# Minibinder design against 3-methylmercaptopropionyl-CoA ligase

This site on the bacterial enzyme 3-methylmercaptopropionyl-CoA ligase posed a problem of mixed chemistry. Its strands carried aromatic and aliphatic side chains close to acidic and basic ones, so a binder had to cover greasy surface without stranding charges away from water or a partner.

Target sequence: MRLEVMDDEGRILARGERGEIVLRGGLVMAGYYNNEAATREASTFGWHHTGDIGVIDEDGFVYIVDRKKDMIIYGGFNVFPSEVEQVLWSHPAVQDCAVIGVPDGKWGEAVKAVVELKPGANATADELIHLAKDKLGGVKAPKSVDFIAALPRSPVGKVLKKTLREPYWAGRERKI

Starting binder, 64 residues with three helices: SSSRIARKARRAFRQFLRFRGPFSPEERAFGEAELEREIAARLRGEPVESPFAVLLAKVLASRQ

Here is the predicted structure of the unmutated complex.
């Protein structure tokens, strides 16, 4: 069994780089042989595309960091919500956040952060945008920040990004 | 360090459970057994397959 991370061009990425987790090997092929629909949707012979974004560390451990469907395509650049979220979590006023793609007439999608502040804490959208620009550069930084009293979560505590995106995408089709 | 390898393996497993959960008791038991096999193999310096790749493929295929 072989596990790698792959970019949108089908290239295998180096350790430490974010990309789609892909699998190859006899056990993977046997599982997909029994599920024709999933086999047909896997776009590359011998590689199963998991739909998860991950990173492989220097010891070969795999970490799943985003769902591919939550990845933001900003003017042809892939922006990974988890990378932006980690920076925003470093701000002392931030309790939690979720980074999503919203429609943009010029770029296709734009990066938006939805931020839950700690009780009694204050931060401005500009503070958070500048923090993200300092750490990640202008492409990855949010173009806008909204504040919310509580992020919507599943029963197991996972932030429901589809719920956050829905108002922006009503009547539109999201290409990812 | 042997404790570093075990910590990283368990961290990766906990992250997987959180990210892709909920899992059935059978799925968790399978994953825990594969995690302990991975830790033991790495501590002995032996080749190890990625048992989480097998679980991930089965879970993702079964849920689509």
């Amino acid at each position: 069994m072989r596990l790698e991370v792959m970019d949108d061009e089908g290239r295998i990425l180096a350790r430490g780089e974010r990309g789609e987790i892909v699998l190859r090997g006899g056990l993977v092929m046997a599982g997909y042989y029994n599920n024709e629909a999933a086999t047909r949707e896997a776009s590359t012979f011998g590689w199963h595309h998991t739909g998860d974004i991950g990173v492989i560390d220097e010891d070969g451990f795999v970490y799943i960091v985003d769902r591919k469907k939550d990845m933001i395509i900003y003017g042809g650049f892939n922006v990974f919500p988890s990378e932006v979220e980690q920076v925003l979590w470093s701000h002392p006023a931030v309790q939690d956040c979720a980074v999503i793609g919203v429609p943009d007439g010029k770029w296709g999608e734009a990066v938006k952060a939805v931020v839950e502040l700690k009780p009694g804490a204050n931060a401005t959208a500009d503070e958070l945008i500048h923090l993200a620009k300092d750490k990640l550069g202008g492409v990855k930084a949010p173009k806008s920040v909204d504040f919310i009293a509580a992020l919507p979560r599943s029963p197991v505590g996972k932030v429901l990004k589809k719920t956050l995106r829905e108002p922006y995408w009503a009547g539109r089709e999201r290409k990812i | 360090s042997s404790s570093r390898i075990a910590r990283k393996a368990r961290r990766a497993f906990r992250q997987f459970l959180r990210f892709r959960g909920p899992f059935s008791p059978e799925e968790r038991a399978f994953g825990e057994a594969e995690l302990e096999r991975e830790i033991a193999a790495r501590l002995r310096g032996e080749p190890v397959e990625s048992p989480f790749a097998v679980l991930l493929a089965k879970v993702l295929a079964s849920r689509q």

All structures and effects on binding described here came from computation, not from experiment. Each mutant was made from the best design so far, the current lead, and compared with it.

Mutant 1. Lys8His + Arg42Tyr. Binder Lys8 formed salt bridges with target Asp57, Glu58 and Asp59, binder Arg42 hydrogen-bonded to the Asp59 backbone, and both lay against target Phe61. The mutant came out far behind in the prediction. It could not be placed reliably, perhaps because two positive charges had been removed beside an acidic patch.

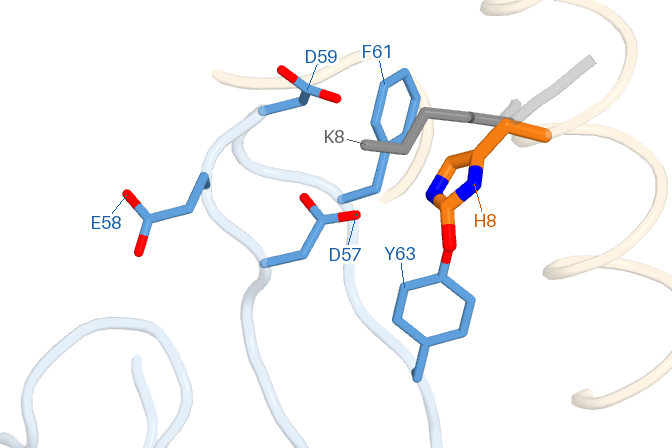
Lys8His near target Asp57, Glu58, Asp59 and Phe61, with the old side chain gray, the new one orange and target residues blue. In every panel, a dashed line is a polar contact in that particular model; the text follows the consensus of the predictions, so the two can differ.

Mutant 2. Arg20Asn + Val54Arg. Binder Arg20 paired with target Asp52 but sat near the like charge of target Arg67, while binder Val54 grazed target Leu27. A predicted gain made this the current lead. Asn20 hydrogen-bonded to Asp52, Arg54 stayed marginal, and a few helix 1 contacts lapsed. Relief of charge repulsion was a plausible cause, though neither edit was tested alone.

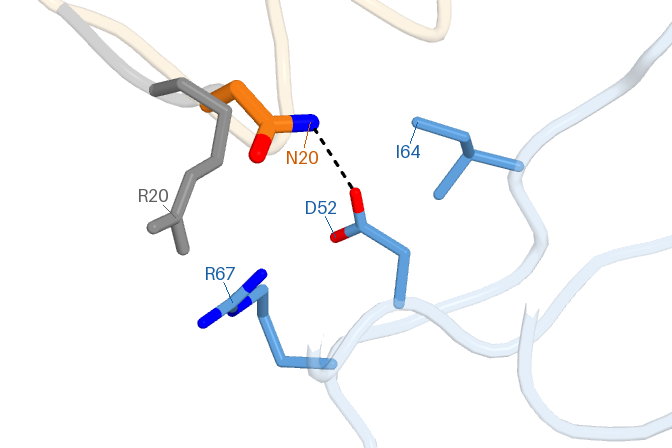
Arg20Asn beside target Asp52, Ile64 and Arg67.

Mutant 3. Phe19Leu + Phe52Tyr. Phe19, in binder helix 1, covered target Ile64 through Arg67 and Ser82. Phe52, in helix 3, touched target Leu3, Ile21, Thr50 and Ile64. The mutant was expected to be a weaker binder. Tyr52 added hydrogen bonds to target Thr50 and Asp52, but Leu19 reached only Ile64 and Asp66, and that lost coverage probably outweighed them.

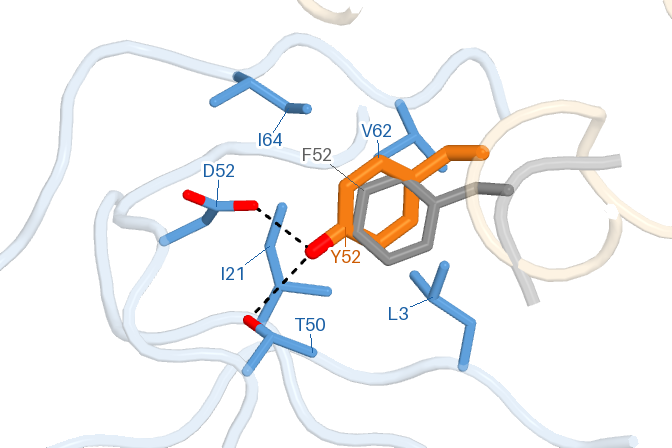
Phe52Tyr among target Leu3, Ile21, Thr50, Asp52 and Ile64.

Mutant 4. Phe19Tyr + Glu49Leu + Ala57Asp. Binder Phe19 lay along the target's Ile64 strand, loop residue Glu49 hydrogen-bonded to the backbone of target Met1, and binder Ala57 brushed Met1. The predicted loss was large. No dependable placement emerged, and burying a new hydroxyl or carboxylate may have been costly.

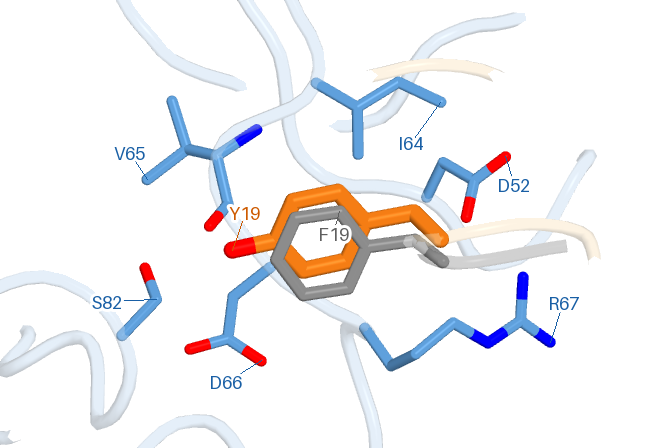
Phe19Tyr overlaid on the earlier pose, near target Ile64 through Arg67.

Mutant 5. Ala9Ile + Ala12Ser. These helix 1 alanines rested on target Phe61 and Tyr63, respectively. The prediction put the mutant far behind, with its position unresolved. Close packing against the two rings probably left little room for a branched chain or a hydroxyl.

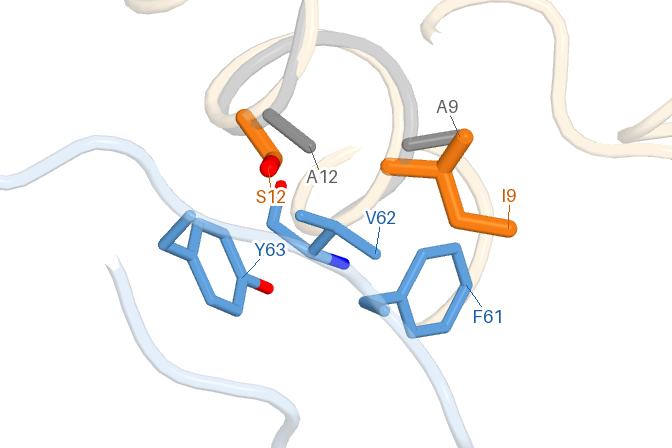
Ala9Ile + Ala12Ser superposed on the earlier pose, with target Phe61, Val62 and Tyr63.

Mutant 6. Glu49Asp + Ala57Ile. Binder Glu49 leaned on target Met1 and bonded to its backbone, whereas Ala57, in helix 3, hardly reached it. This pair came out ahead in the prediction and was carried forward. Asp49 lost the hydrogen bond, but Ile57 settled against target Met1 and Val28. The added nonpolar contact may have helped, although the two effects could not be separated.

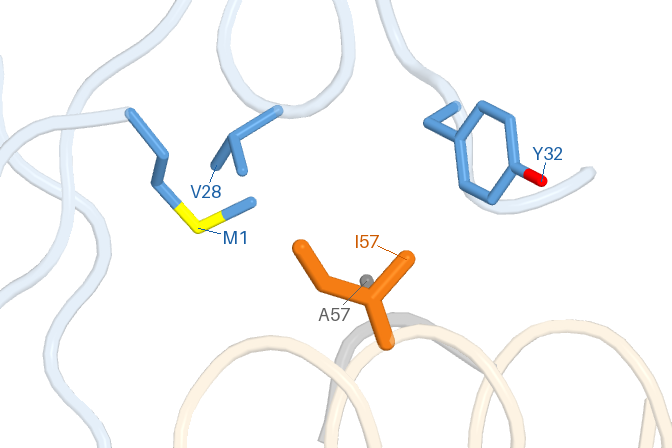
Ala57Ile with target Met1, Val28 and Tyr32.

Mutant 7. Gly21Ser + Pro22Leu + Ile57Met. In the binder's first loop, Gly21 skimmed target Lys158 and Pro22 rested on target Val156, while binder Ile57 touched target Met1 and Val28. The result was a predicted loss. Ser21 only grazed Val156, Leu22 found no lasting partner, and Met57 exchanged Val28 for target Leu23. Replacing both glycine and proline may have disturbed the loop's shape.

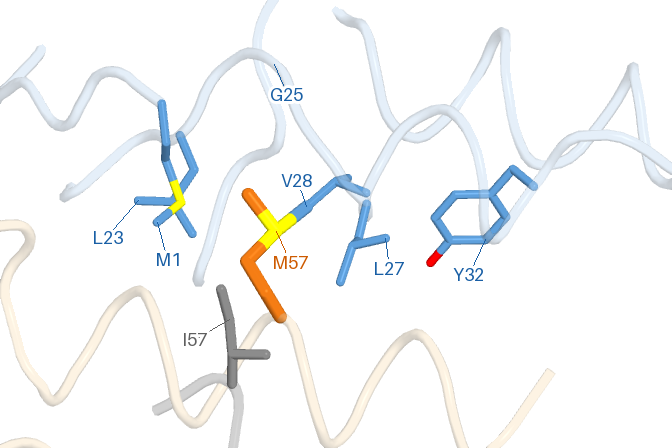
Ile57Met near target Met1, Leu23 and Val28.

Mutant 8. Gln15Leu + Phe52Tyr. Binder Gln15 touched target Ile64, and binder Phe52 sat among target Leu3, Ile21, Thr50 and Ile64. Expected to be a stronger binder, the mutant became the current lead. Leu15 lay against target Tyr63, and Tyr52 again hydrogen-bonded to target Thr50 and Asp52. A ring with a polar tip seemed to suit this mixed surface, which pointed to Phe19Leu as the liability in mutant 3, though Leu15 could also have supplied the gain.

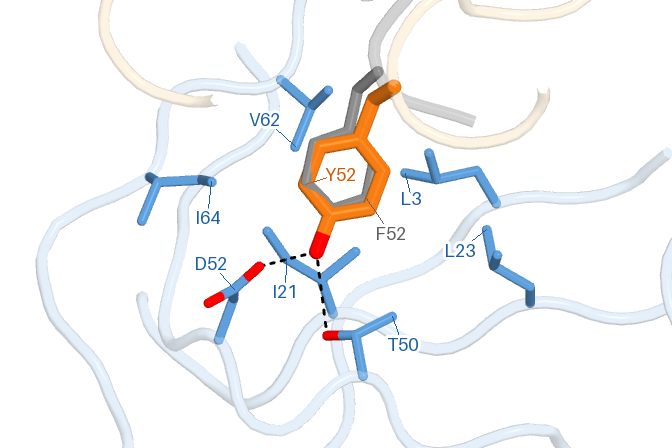
Phe52Tyr with target Ile21, Thr50, Asp52, Val62 and Ile64.

Mutant 9. Ala9Met + Phe19Gln. Binder Ala9 faced target Phe61, and binder Phe19 spanned target Ile64 through Arg67. A large predicted loss followed, with no trustworthy arrangement of the complex. Crowding at position 9 or removal of the ring at 19 could have been responsible.

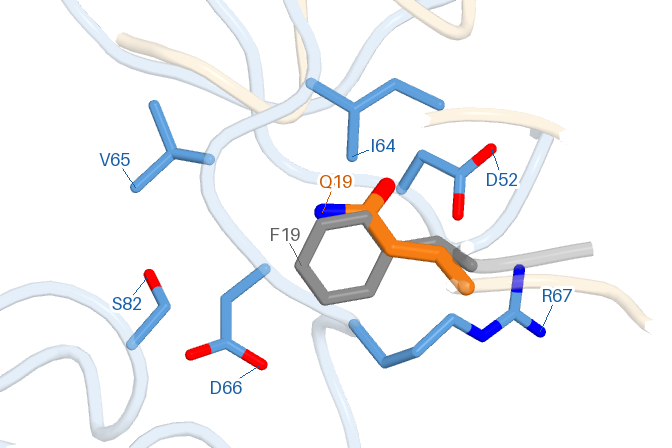
Phe19Gln laid over the earlier pose, beside target Ile64 through Arg67.

Mutant 10. Arg11Ala + Ser50Ala. Arg11, in binder helix 1, lay on target Tyr63, and loop residue Ser50 lightly touched target Leu3 and Val62. The mutant fell far behind in the prediction and had no reliable placement. Those modest contacts did not readily explain so large an effect.

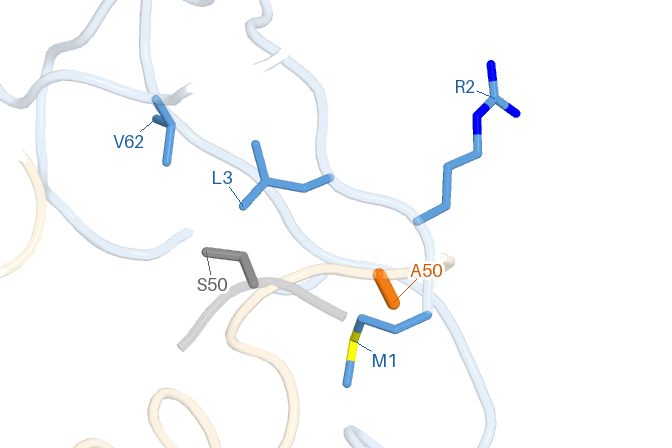
Ser50Ala overlaid on the earlier pose, near target Leu3 and Val62.

Mutant 11. Phe16Ile + Ile57Ala + Leu60Ile. Binder Phe16 contacted target Ile64. In helix 3, Ile57 by now met target Leu27 and Val28, and Leu60 met target Tyr32. The three edits gave a predicted gain and were kept. Ile16 held on to Ile64, Ala57 had no persistent contact, and Ile60 just reached target His48. The contacts offered no clear reason, but packing at position 57 was evidently dispensable here.

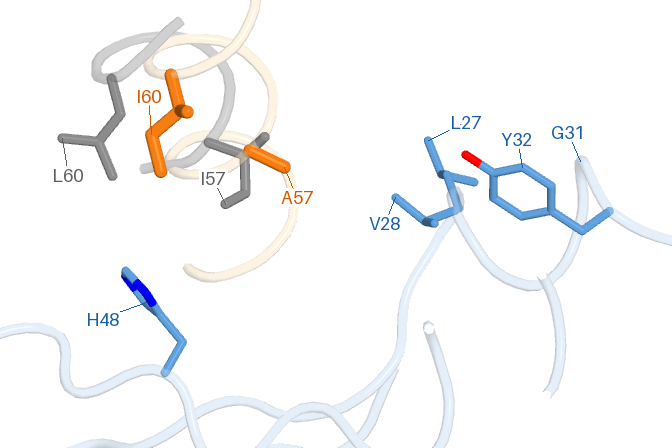
Ile57Ala + Leu60Ile with target Leu27, Val28, Tyr32 and His48.

Mutant 12. Glu38Asp + Asp49Leu + Tyr52Trp. Glu38, in binder helix 2, touched target Phe61, binder Asp49 touched target Met1, and binder Tyr52 bonded to target Thr50 and Asp52. The mutant was expected to be a much weaker binder. Asp38 and Leu49 kept only glancing contact, and Trp52 packed against target Val62 alone. Binder Arg18 picked up target Glu85 and Trp89, suggesting that the binder had shifted, possibly to accommodate the larger ring.

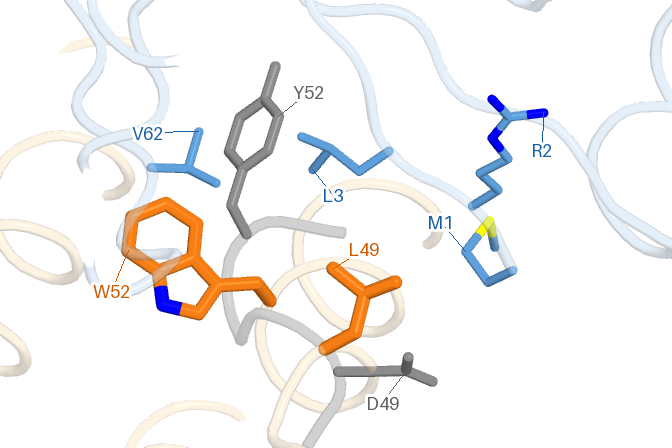
Asp49Leu + Tyr52Trp near target Met1, Leu3 and Val62, with the old binder laid over the new pose.

Mutant 13. Ala12Gly + Ser50Thr. Binder Ala12 sat against target Tyr63, while binder Ser50 brushed target Leu3 and Val62. The prediction showed a large loss and left the binding position uncertain. Glycine removes the contacting methyl group and tends to destabilize helices, either of which may have mattered.

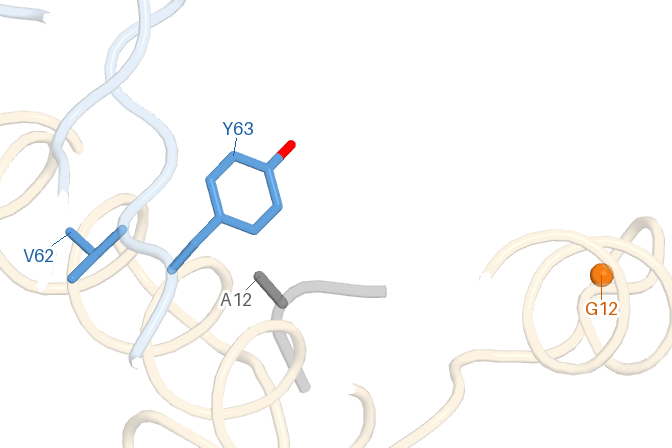
Ala12Gly superposed on the earlier pose, with target Val62 and Tyr63.

Mutant 14. Ile16Tyr + Ser50Thr. Binder Ile16 rested on target Ile64, with binder Ser50 at the fringe of target Leu3 and Val62. This mutant came out behind in the prediction. Tyr16 still met Ile64 and Thr50 still grazed Leu3, so the contacts left the loss unexplained.

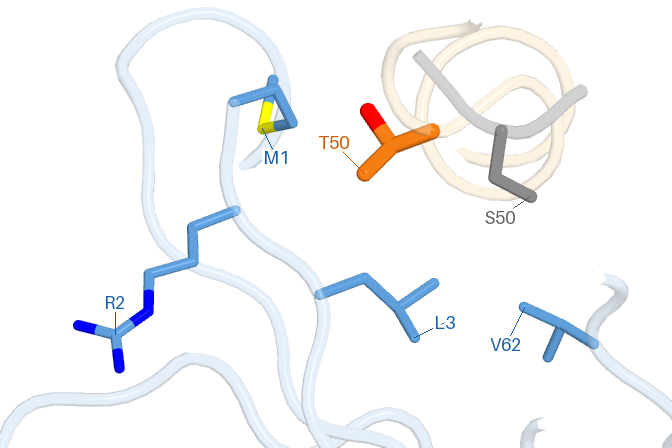
Ser50Thr beside target Met1, Leu3 and Val62.

Mutant 15. Phe19Leu + Tyr52Lys. Binder Phe19 covered target Ile64 through Arg67, and binder Tyr52 engaged target Ile21, Thr50, Asp52 and Ile64. Much weaker binding was expected, and no credible pose was found. Lysine could in principle pair with Asp52, but giving up both rings probably cost too much packing.

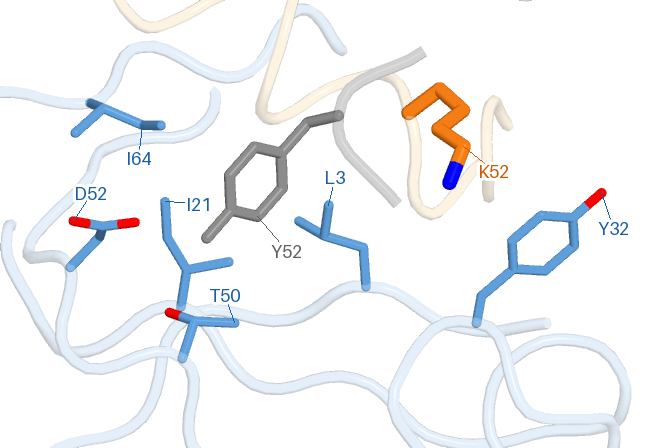
Tyr52Lys among target Ile21, Thr50, Asp52 and Ile64.

Mutant 16. Ala9Glu + Tyr52Arg. Binder Ala9 touched target Phe61, and binder Tyr52 hydrogen-bonded to target Thr50 and Asp52. The pair landed far behind in the prediction, without a settled placement. Glutamate may have been too large or repelled by the nearby target acids, and arginine may have replaced the ring poorly.

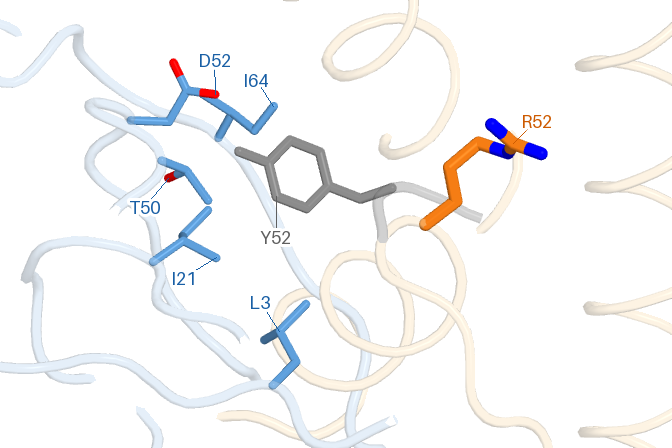
Tyr52Arg overlaid on the earlier pose, near target Ile21, Thr50 and Asp52.

Mutant 17. Arg7Glu + Arg42Asn + Ala53Lys. On the binder, Arg7 had no regular partner, Arg42 bonded to the backbone of target Asp59 and Gly60, and Ala53 nestled against target Met1 and Leu23. The predicted loss was large, and new contacts could not be assigned. Asparagine was plausibly too short for those bonds, and lysine ill-suited to a nonpolar spot.

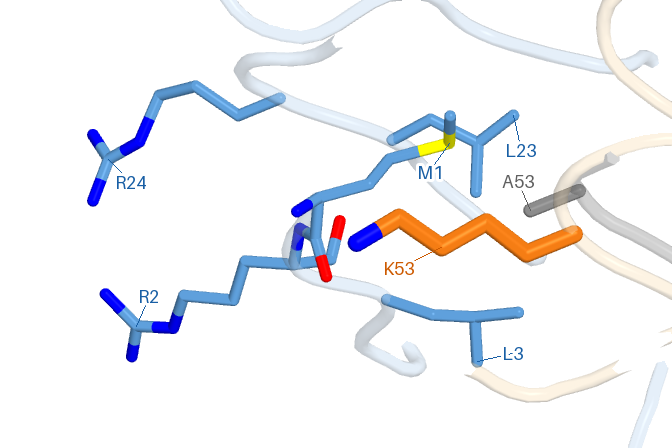
Ala53Lys laid over the earlier pose, beside target Met1 and Leu23.

Mutant 18. Ile5Phe + Phe19Trp. Binder Ile5 scarcely met target Phe61, while binder Phe19 lay across target Ile64 through Arg67. The mutant trailed far behind in the prediction. Its placement was unreliable, possibly because one or both larger side chains did not fit.

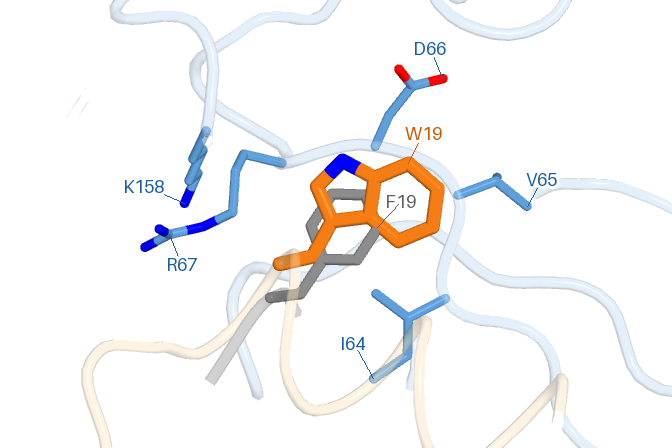
Phe19Trp with target Ile64 through Arg67 and Lys158.

Mutant 19. Arg4Pro + Leu56Val. Binder Arg4 formed a salt bridge with target Asp59, and binder Leu56 skimmed target Leu23, His48 and Thr50. This was expected to be a far weaker binder, and its pose remained uncertain. Proline removed the charge, and both new residues may have made their helices less stable.

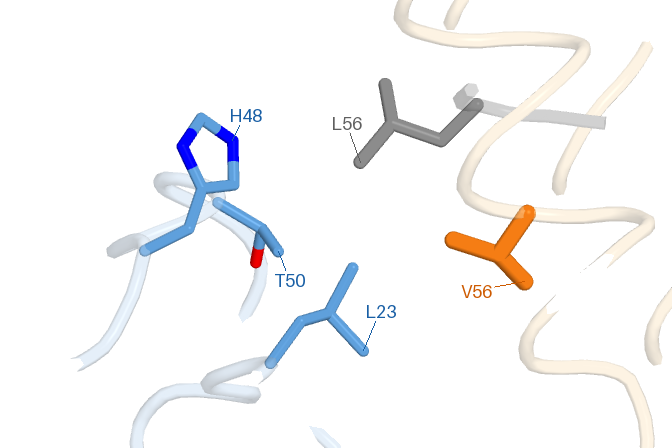
Leu56Val superposed on the earlier pose, near target Leu23, His48 and Thr50.

The best design overall was mutant 11, which came out far ahead of the start in the prediction and had a confidently modelled interface. It carried Gln15Leu + Phe16Ile + Arg20Asn + Glu49Asp + Phe52Tyr + Val54Arg + Leu60Ile, with position 57 back at alanine.

Final sequence: SSSRIARKARRAFRLILRFNGPFSPEERAFGEAELEREIAARLRGEPVDSPYARLLAKVIASRQ

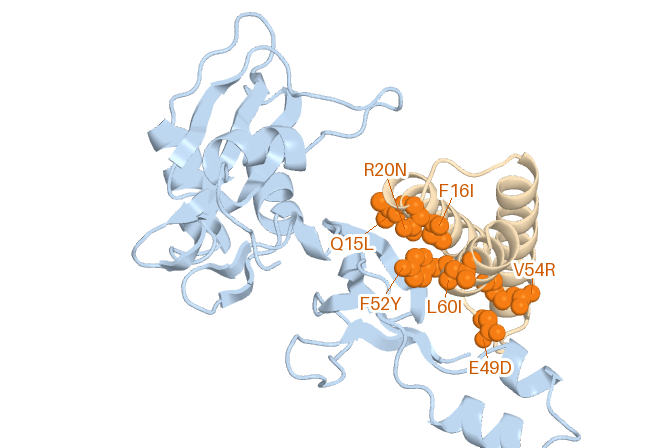
The final complex, with the target pale blue, the binder pale orange and side chains that differ from the start as orange spheres.

The predictions favored two aromatic anchors on the binder: phenylalanine at 19, across target Ile64 through Arg67, and tyrosine at 52, packing against target Ile21 and Ile64 while hydrogen-bonding to target Thr50 and Asp52. They favored alanine at binder positions 9, 12 and 53, against target Phe61, Tyr63 and Leu23, respectively. Binder Arg11 and Leu15 added cover over target Tyr63, as binder Ile16 did over target Ile64. The preferred polar pattern placed binder Arg4, Lys8 and Arg42 around target Asp57 through Gly60, and neutral Asn20 where target Asp52 and Arg67 lay close together.

The predictions disfavored designs that enlarged those alanines or put glycine at 12, replaced Phe19, put tryptophan or a charge at 52, or stripped positive residues from the interface. Because every mutant combined edits, these preferences for single positions remained inferences.